# Substitutions in an antibody Fv against a Bacillaceae transcriptional regulator

Target, a transcriptional regulator from Bacillaceae (possibly a single domain of it): MRKLVHPDLENIKLSSVLYALSDPLRLKMVMELLENGELSYKELNNNLPKSTRSHHFKVLRENGVTFTDIRGIQCFVSLRQTDLEKRFPGLLNLLYHAANQFNCKCSL

Starting Fv, numbered sequentially along each chain: VH: QVQLQQPGAELVKPGASVKMSCKASGYDFLFYRNTWVKQRPGQGLEWIGDIYSFIGKLNYNEKFKSKATLTVDTSSSTAYMQLRSLTSEDSAVYYCARWDLVNGEGTRLKYYWGQGTSVTVSS VL: DIVLTQSPVSLAVSLGQRATISCRASESIDSDFILKLYWYQQKPGQAPKLLIYRGSFLASGIPARFSGSGSRTDFTLTIHPVEADDVATYYCQQRLKSPKTFGGGTKLEIK

Structure prediction before any mutation:
Amino acid sequence: MRKLVHPDLENIKLSSVLYALSDPLRLKMVMELLENGELSYKELNNNLPKSTRSHHFKVLRENGVTFTDIRGIQCFVSLRQTDLEKRFPGLLNLLYHAANQFNCKCSL
Amino acid sequence: QVQLQQPGAELVKPGASVKMSCKASGYDFLFYRNTWVKQRPGQGLEWIGDIYSFIGKLNYNEKFKSKATLTVDTSSSTAYMQLRSLTSEDSAVYYCARWDLVNGEGTRLKYYWGQGTSVTVSS
Amino acid sequence: DIVLTQSPVSLAVSLGQRATISCRASESIDSDFILKLYWYQQKPGQAPKLLIYRGSFLASGIPARFSGSGSRTDFTLTIHPVEADDVATYYCQQRLKSPKTFGGGTKLEIK
């Protein structure tokens, strides 16, 4: 019954969060979690190989951005939104507005 | 568990405004989205817009941008929609719906509908 | 705007048989993450109720005789076996792009 390793709240570094978000796909994953809440792996509807998807969620988890919760045979992923807002007030708000503004193909 | 309470009916005069409420009972939660939907008698559902409470981001159907104003009061868990310059075309039932974007401890999609507010614009 | 076209506009199905309702989108609603296609049931005089979320997942309390399938532009709601309680109008909705449009609805009746 061991859970996956997650950084404690006080050990989450801004540089680790920014590193985890530096990949366009991981940034999109985080924005989807912010907009849609907790997701199971079964709910994912993308063409990524399972190993690639697992890698991205591992990077997000180990850098303090997401929780992964194993419930029987299903894995659930959620954003650590309360923790991130406590550690870095306003970060999620900034990311949400910036990411949505450029998703509409607005130049620059 | 969570219930969305809307006033049952509003009778208003042409040219007036009406502000209707959608109050969530049961708990306070920061990360939720309120959606408003119009349904004229005998017709289908029409998306008006939504608001994400945490961000305050408004998304309007362009058709309704000059007609409706959406707001939320997170301290009372109440969403509001104001309709202005009312005409007979605005006579409809207006539903609110709420998506709770549960943080970390949630196990399920939490999606609720109010029972609707019937707006009648009388001459 | 993404237009959702439902067919048929109405159908009558015998108790115990299969009802099939189509929702066709004017452009793909796939994303890199979740399928943002939803199905609602609305009984006369009542608010809509969520049946299916994210393409194929049953909402809480919805019996397994309801199912959703499809991808890209073509989606299907299936009810099997049809019961008397299923008399309602059914709507699809896409939530990929604003405006988050609904289909025109499909009325199901028992024949």
């Amino acid at each position: 019954m061991r859970k996956l390793v997650h950084p404690d709240l006080e050990n989450i570094k801004l540089s680790s969060v920014l590193y985890a978000l530096s990949d366009p796909l991981r940034l999109k994953m985080v924005m989807e979690l912010l907009e849609n809440g907790e997701l199971s792996y079964k709910e994912l509807n993308n063409n990524l190989p399972k190993s690639t998807r697992s890698h991205h969620f591992k990077v997000l988890r180990e850098n303090g951005v997401t929780f992964t919760d194993i419930r029987g045979i299903q894995c659930f992923v959620s954003l650590r939104q309360t923790d991130l807002e406590k550690r870095f007030p306003g970060l999620l708000n900034l990311l949400y507005h910036a990411a949505n503004q450029f998703n509409c193909k607005c130049s620059l | 568990q969570v219930q969305l309470q809307q006033p049952g009916a509003e009778l208003v005069k042409p040219g007036a405004s009406v502000k209707m409420s959608c109050k969530a009972s049961g708990y306070d939660f920061l990360f939720y989205r309120n959606t408003w939907v119009k349904q004229r008698p005998g017709q289908g559902l029409e998306w008006i817009g939504d608001i994400y409470s945490f961000i305050g981001k408004l998304n309007y159907n362009e058709k309704f941008k000059s007609k409706a104003t959406l707001t939320v009061d997170t301290s009372s868990s109440t969403a509001y929609m104001q309709l202005r310059s009312l005409t007979s075309e605005d006579s409809a039932v207006y539903y609110c719906a709420r998506w709770d974007l549960v943080n970390g401890e949630g196990t399920r999609l939490k999606y609720y509908w109010g029972q609707g507010t019937s707006v009648t614009v009388s001459s | 705007d993404i237009v959702l076209t439902q067919s048929p506009v109405s159908l009558a199905v015998s108790l115990g048989q299969r009802a099939t309702i189509s929702c066709r989108a004017s452009e793909s609603i796939d994303s890199d993450f979740i399928l943002k296609l939803y199905w609602y049931q609305q009984k006369p005089g009542q608010a809509p109720k969520l049946l299916i979320y994210r393409g194929s997942f049953l909402a809480s309390g919805i019996p397994a005789r309801f199912s959703g399938s499809g991808s890209r532009t073509d989606f299907t709601l299936t009810i099997h076996p049809v019961e008397a309680d299923d008399v309602a109008t059914y709507y699809c909705q896409q939530r990929l792009k604003s405006p988050k449009t609904f289909g025109g609805g499909t009325k199901l009746e028992i024949k």

All structures and binding outcomes here are computational predictions, and none was measured.

## Round 1

Light-chain Asp32→Tyr / Phe33→Met made predicted binding much weaker than that of the starting design, which remained the reference. In CDR-L1, Asp32 had formed a salt bridge with target Lys28, while Phe33 lay against target Lys28, Met29 and Glu32. The variant could not be placed reliably on the target. Losing the charge pair, the neighboring ring or both may have been responsible.

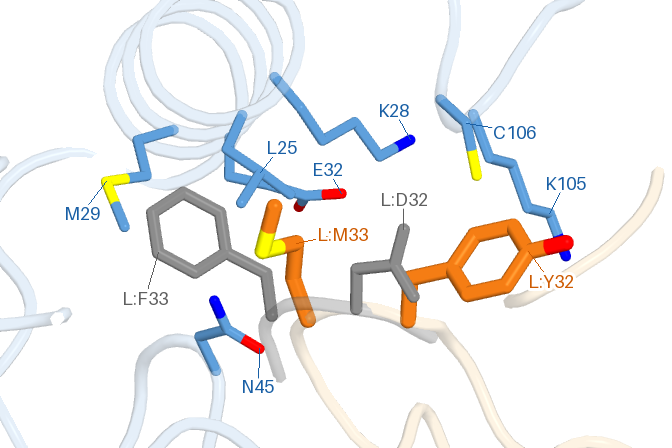
Light-chain Asp32→Tyr / Phe33→Met near target Lys28, Met29, Glu32 and Asn45, with old side chains gray, new ones orange and target residues blue. These views use one predicted model apiece and draw its polar contacts as dashes; the text follows the consensus of the predictions, so the two can differ.

## Round 2

Heavy-chain Asn103→Glu / light-chain Asp32→Pro ranked far worse and gave no dependable binding orientation. Asn103, in CDR-H3, had rested against target Gln81. Proline at light-chain 32 could not pair with target Lys28 and would constrain the loop, although the added heavy-chain charge may also have mattered.

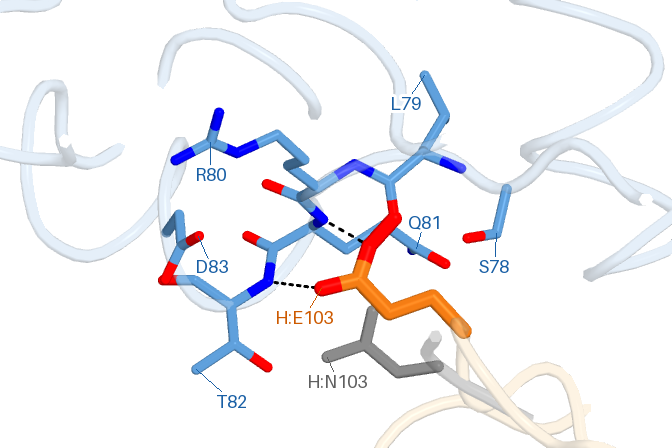
Heavy-chain Asn103→Glu beside target Ser78, Gln81 and Thr82.

## Round 3

With heavy-chain Ile55→Val / light-chain Asp30→Ile / Tyr38→Gly, predicted binding was greatly reduced, and the placement became uncertain. Ile55, in CDR-H2, had sat against Asn93, Tyr96 and His97 of a target helix, a surface that the shorter valine might cover less well. The two light-chain residues had only grazed the target, but glycine could have loosened the structure around CDR-L1.

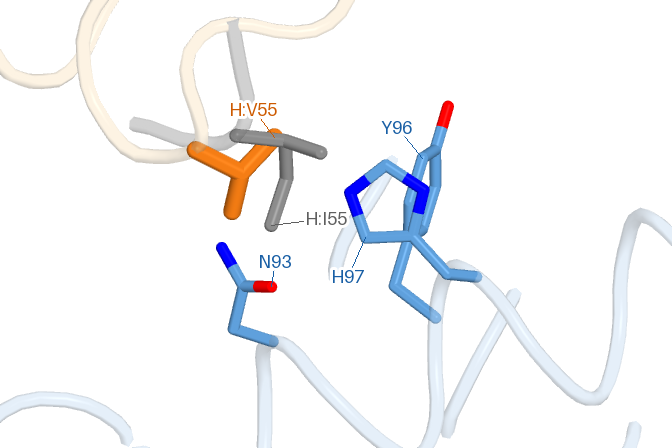
Heavy-chain Ile55→Val overlaid on the reference pose, with target Asn93, Tyr96 and His97.

## Round 4

Heavy-chain Leu101→Lys / Arg108→Ser / light-chain Tyr38→Trp was predicted to weaken binding. Leu101, in CDR-H3, had covered target Glu35, Asn36 and Gly37. Of these, lysine kept only Gly37, although it hydrogen-bonded to target Gln81. The other two positions lost their marginal contacts. The Fv also shifted, and light-chain Phe33 came away from target Met29, Glu32 and Asn45, so the cost may have arisen far from the substitutions.

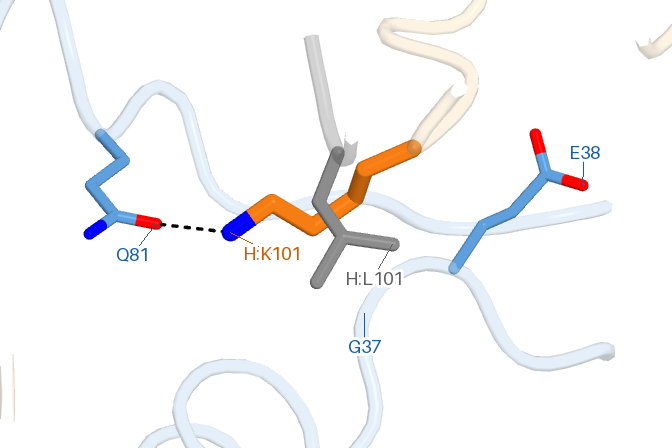
Heavy-chain Leu101→Lys near target Gly37, Glu38 and Gln81, with the reference overlaid on the new pose.

## Round 5

Heavy-chain Asn103→Ser / Gly104→Glu ranked worse. The shorter serine gave up the contact with target Gln81 and merely brushed target Glu38. Gly104 had been close to that same glutamate, and its replacement found no stable partner. The lost contact, or an acid placed near another acid, could account for the decline.

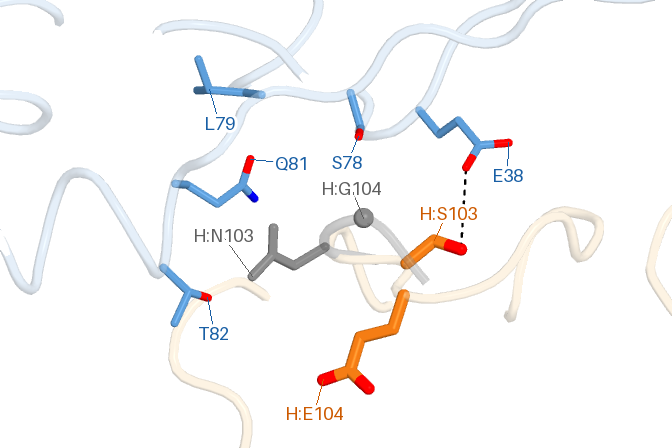
Heavy-chain Asn103→Ser / Gly104→Glu near target Glu38, Ser78 and Gln81.

## Round 6

Heavy-chain Leu101→Asp / Val102→Ile was expected to be a much weaker binder, and no convincing complex emerged. Val102 had made only glancing contact with target Glu38 and Gln81. Aspartate at 101 replaced a hydrophobic side chain with a negative charge beside target Glu35, making repulsion a plausible cause.

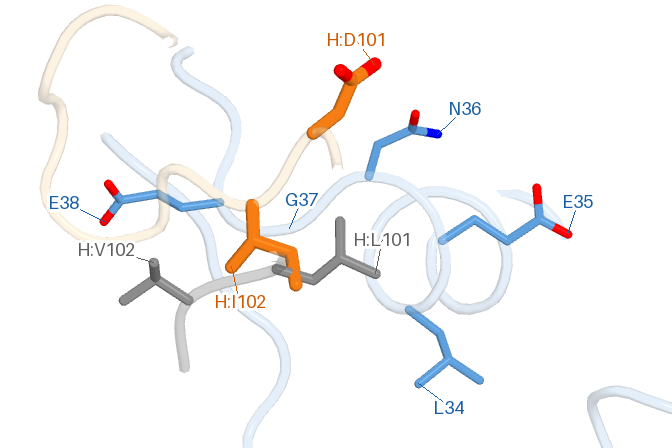
Heavy-chain Leu101→Asp / Val102→Ile overlaid on the reference pose, with target Glu35, Asn36, Gly37 and Glu38.

## Round 7

Heavy-chain Gly104→Arg / light-chain Asp32→Trp / Phe33→Asn improved predicted binding, and this variant became the reference. The Fv settled into a shifted pose. Trp32 gave up the salt bridge but spread across target Leu25, Lys28, Met29, Leu44, Asn45 and Asn46. Asn33 left the surface that phenylalanine had occupied and hydrogen-bonded to the backbone of target Lys42 and Glu43. Nearby, light-chain Ser31 gained a hydrogen bond to target Glu32, while Arg104 made no persistent contact.

The likeliest reading was that the large indole took over hydrophobic burial while its polar neighbor secured the loop. No substitution was tested alone, however, and round 1 suggested that an aromatic residue at 32 was not sufficient by itself.

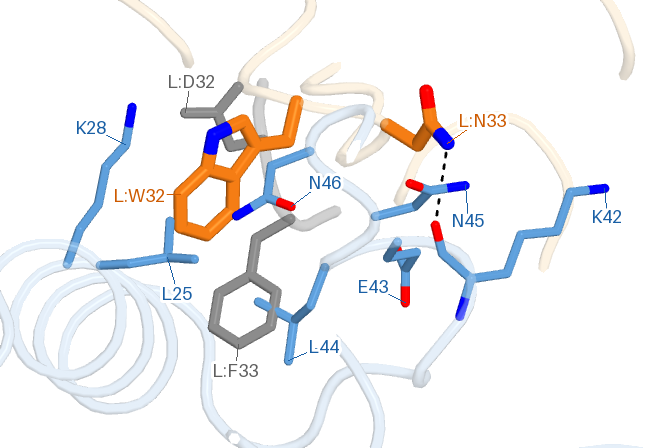
Light-chain Asp32→Trp / Phe33→Asn among target Leu25, Lys28 and Lys42 to Asn46, with the previous reference overlaid on the new pose.

## Round 8

Predicted binding was weaker after heavy-chain Ile55→His / light-chain Trp32→Asp. Aspartate restored the salt bridge to target Lys28, but it surrendered the broad tryptophan contact and sat close to the like charge of target Glu32. Light-chain Ser31 and Asn33 each lost a hydrogen bond too. His55 kept target Tyr96 and hydrogen-bonded to target Glu35, but left His97. The new polar contacts apparently did not repay these losses.

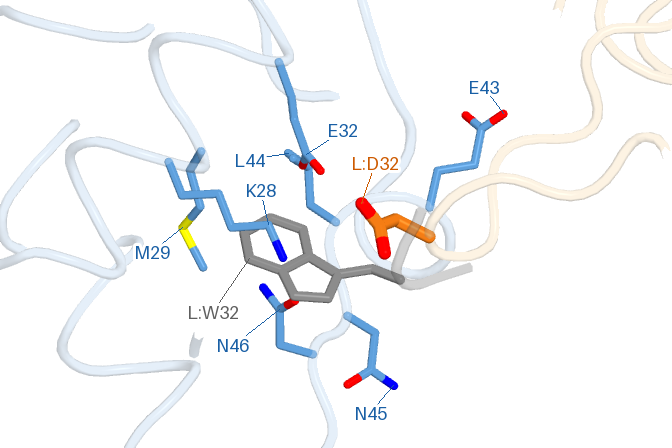
Light-chain Trp32→Asp near target Lys28, Met29, Glu32 and Asn45.

## Round 9

Heavy-chain Leu101→Tyr / light-chain Ile34→Leu reduced predicted binding. Leu101 had been only loosely engaged since round 7, and tyrosine made fuller contact with target Glu35 to Gly37, adding hydrogen bonds to target Glu35 and Gln81. However, Ile34 had fitted against target Glu32, Leu39 and Glu43, whereas leucine retained only Glu43. Light-chain Ser31 also lost its bond to target Glu32. A poorer CDR-L1 fit may have outweighed the heavy-chain gains.

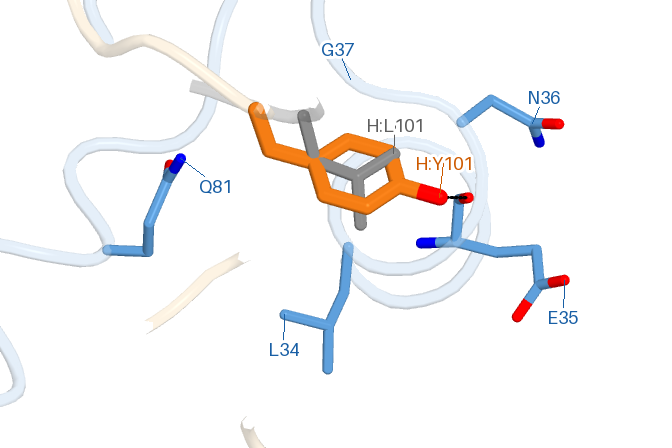
Heavy-chain Leu101→Tyr beside target Glu35, Asn36, Gly37 and Gln81.

## Round 10

Heavy-chain Arg33→Ile / light-chain Ile34→Arg ranked worse. Arg33, in CDR-H1, had held target Glu35 through a salt bridge and a hydrogen bond to its backbone, neither of which an isoleucine side chain could supply. Yet heavy-chain Lys57 took over the salt bridge, at the expense of its contact with target Tyr96. Arg34 also paired with target Glu32 while staying against Leu39 and Glu43. With gains and losses so mixed, the contacts did not clearly explain the result.

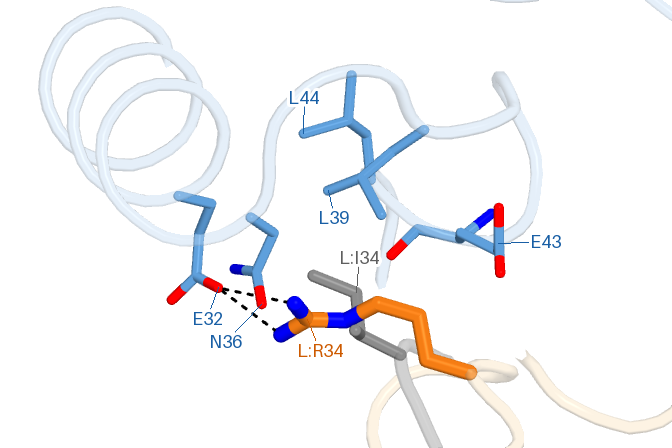
Light-chain Ile34→Arg near target Glu32, Leu39 and Glu43.

## Round 11

Heavy-chain Phe31→Leu / light-chain Asn33→Ile / Arg54→Lys was predicted to weaken binding greatly, leaving no trustworthy pose. Phe31 had lain against target Gln81, Thr82 and Glu85, and Asn33 had bonded to the target backbone. Arg54, in CDR-L2, had bridged to target Glu43 while also reaching Leu39 and the backbone of Glu38. Lysine preserved the charge but offered fewer ways to hydrogen-bond. Any of the three changes could have contributed.

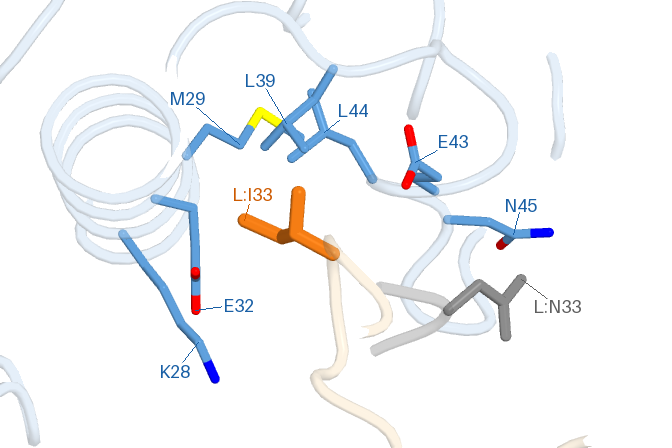
Light-chain Asn33→Ile overlaid on the reference pose, with target Glu32, Leu39, Glu43 and Asn45.

## Round 12

Predicted binding was stronger with heavy-chain Val102→Pro / Thr107→Pro, and both were carried into the new reference. Val102 had contacted target Gln81, whereas Pro102 only skimmed target Gly37 and Glu38. Pro107 lost the threonine's faint contacts with target Glu38 and Arg71. Heavy-chain Tyr52 gained a hydrogen bond to target Glu35, but other contacts disappeared, so the interface offered little explanation. Proline restricts backbone motion, and the pair may have held CDR-H3 in a suitable shape.

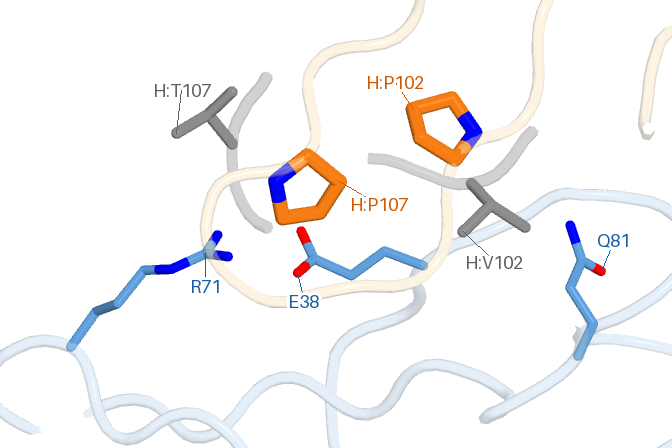
Heavy-chain Val102→Pro / Thr107→Pro near target Glu38, Arg71 and Gln81.

## Round 13

Heavy-chain Phe31→Tyr / Arg33→Tyr / light-chain Ser98→Leu ranked far worse, with no well-defined complex. Phe31 had rested against target Gln81, and Ser98, in CDR-L3, had lacked a consistent partner. The clearest chemical loss was the positive charge that paired Arg33 with target Glu35, although its effect was not isolated.

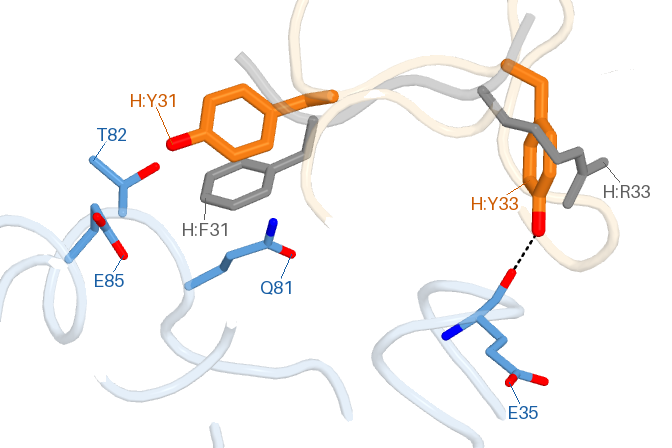
Heavy-chain Phe31→Tyr / Arg33→Tyr near target Glu35, Gln81, Thr82 and Glu85.

## Round 14

Heavy-chain Arg33→Tyr / Ile55→Leu / light-chain Lys36→Arg sharply reduced predicted binding, and the orientation was again unresolved. Ile55 had lain against target Asn93 and Tyr96, with its backbone bonded to Asn93 and His97. Lys36 had paired with target Glu32, which arginine could in principle also do. As in rounds 10 and 13, removing Arg33 accompanied a decline, consistent with a need for that charge.

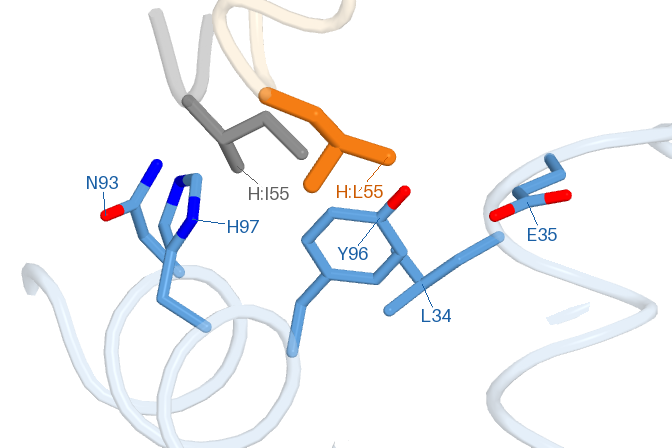
Heavy-chain Ile55→Leu near target Asn93, Tyr96 and His97.

## Round 15

Heavy-chain Ile55→Leu / light-chain Tyr38→Gln / Arg54→Lys was expected to be a far weaker binder. Leu55 kept target Tyr96 and His97 but exchanged Asn93 for Leu34. Lys54 retained the salt bridge to target Glu43 but lost Leu39 and the backbone of Glu38. Gln38 dropped a slight contact with target Asn36, and hydrogen bonds from heavy-chain Tyr52 and light-chain Ser31 disappeared. Conserving charge or hydrophobicity seemingly did not conserve the fit.

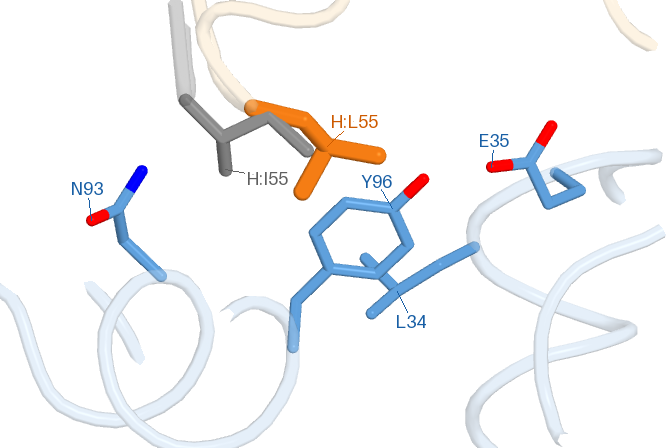
Heavy-chain Ile55→Leu beside target Leu34, Asn93 and Tyr96.

## Round 16

Light-chain Trp32→Gln / Lys36→Tyr / Phe57→His made predicted binding much weaker. Glutamine replaced the broad tryptophan contact with a hydrogen bond to target Lys28, and Tyr36 lost the salt bridge to target Glu32. His57 hydrogen-bonded to target Glu43, where phenylalanine had rested, and touched target Phe76. That probably could not offset the CDR-L1 losses and the heavy-chain contacts that vanished with them.

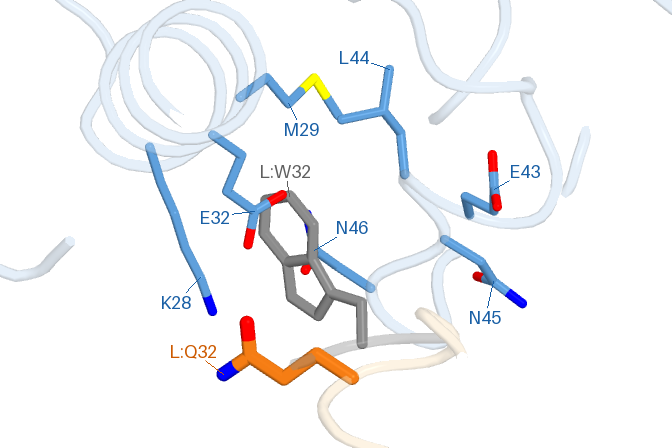
Light-chain Trp32→Gln near target Lys28, Met29, Leu44 and Asn45.

## What the predictions favor

The best design came from round 12. It carried heavy-chain Val102→Pro / Gly104→Arg / Thr107→Pro and light-chain Asp32→Trp / Phe33→Asn. It ranked far better than the start, although its predicted interface was only moderately confident.

Final sequence: VH: QVQLQQPGAELVKPGASVKMSCKASGYDFLFYRNTWVKQRPGQGLEWIGDIYSFIGKLNYNEKFKSKATLTVDTSSSTAYMQLRSLTSEDSAVYYCARWDLPNREGPRLKYYWGQGTSVTVSS VL: DIVLTQSPVSLAVSLGQRATISCRASESIDSWNILKLYWYQQKPGQAPKLLIYRGSFLASGIPARFSGSGSRTDFTLTIHPVEADDVATYYCQQRLKSPKTFGGGTKLEIK

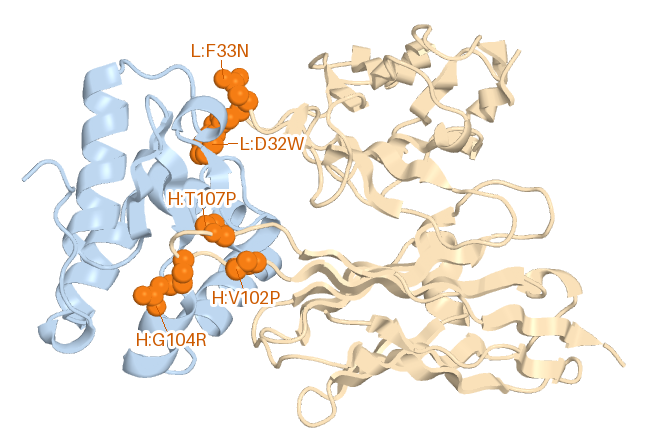
The final complex, with the target pale blue, the Fv pale orange and side chains that differ from the start as orange spheres.

Because substitutions were always combined, the preferences at individual positions are inferences.

On the light chain, the predictions favored tryptophan at 32 over the target surface around Leu25, Lys28, Met29 and Leu44. It was accompanied by small polar residues at 31 and 33 for hydrogen bonding, and by isoleucine at 34 against target Leu39. Positive side chains met the target's acids, with Lys36 at Glu32 and Arg54 at Glu43, where Phe57 also rested.

On the heavy chain, they favored Arg33 and Tyr52 at target Glu35, and Phe31, Leu101 and Asn103 around target Gln81. Hydrophobic Phe54 and Ile55 covered the target surface formed by Glu85, Leu92, Asn93 and Tyr96. Prolines at 102 and 107 were favored together, perhaps for loop shape.

The predictions argued against adding acids near target Glu32, Glu35 or Glu38, removing the positive partners of the target's glutamates, or trading the tryptophan for a smaller polar residue. They also gave no support to seemingly conservative swaps at heavy-chain Ile55 or light-chain Ile34 and Arg54, where exact shape appeared to matter.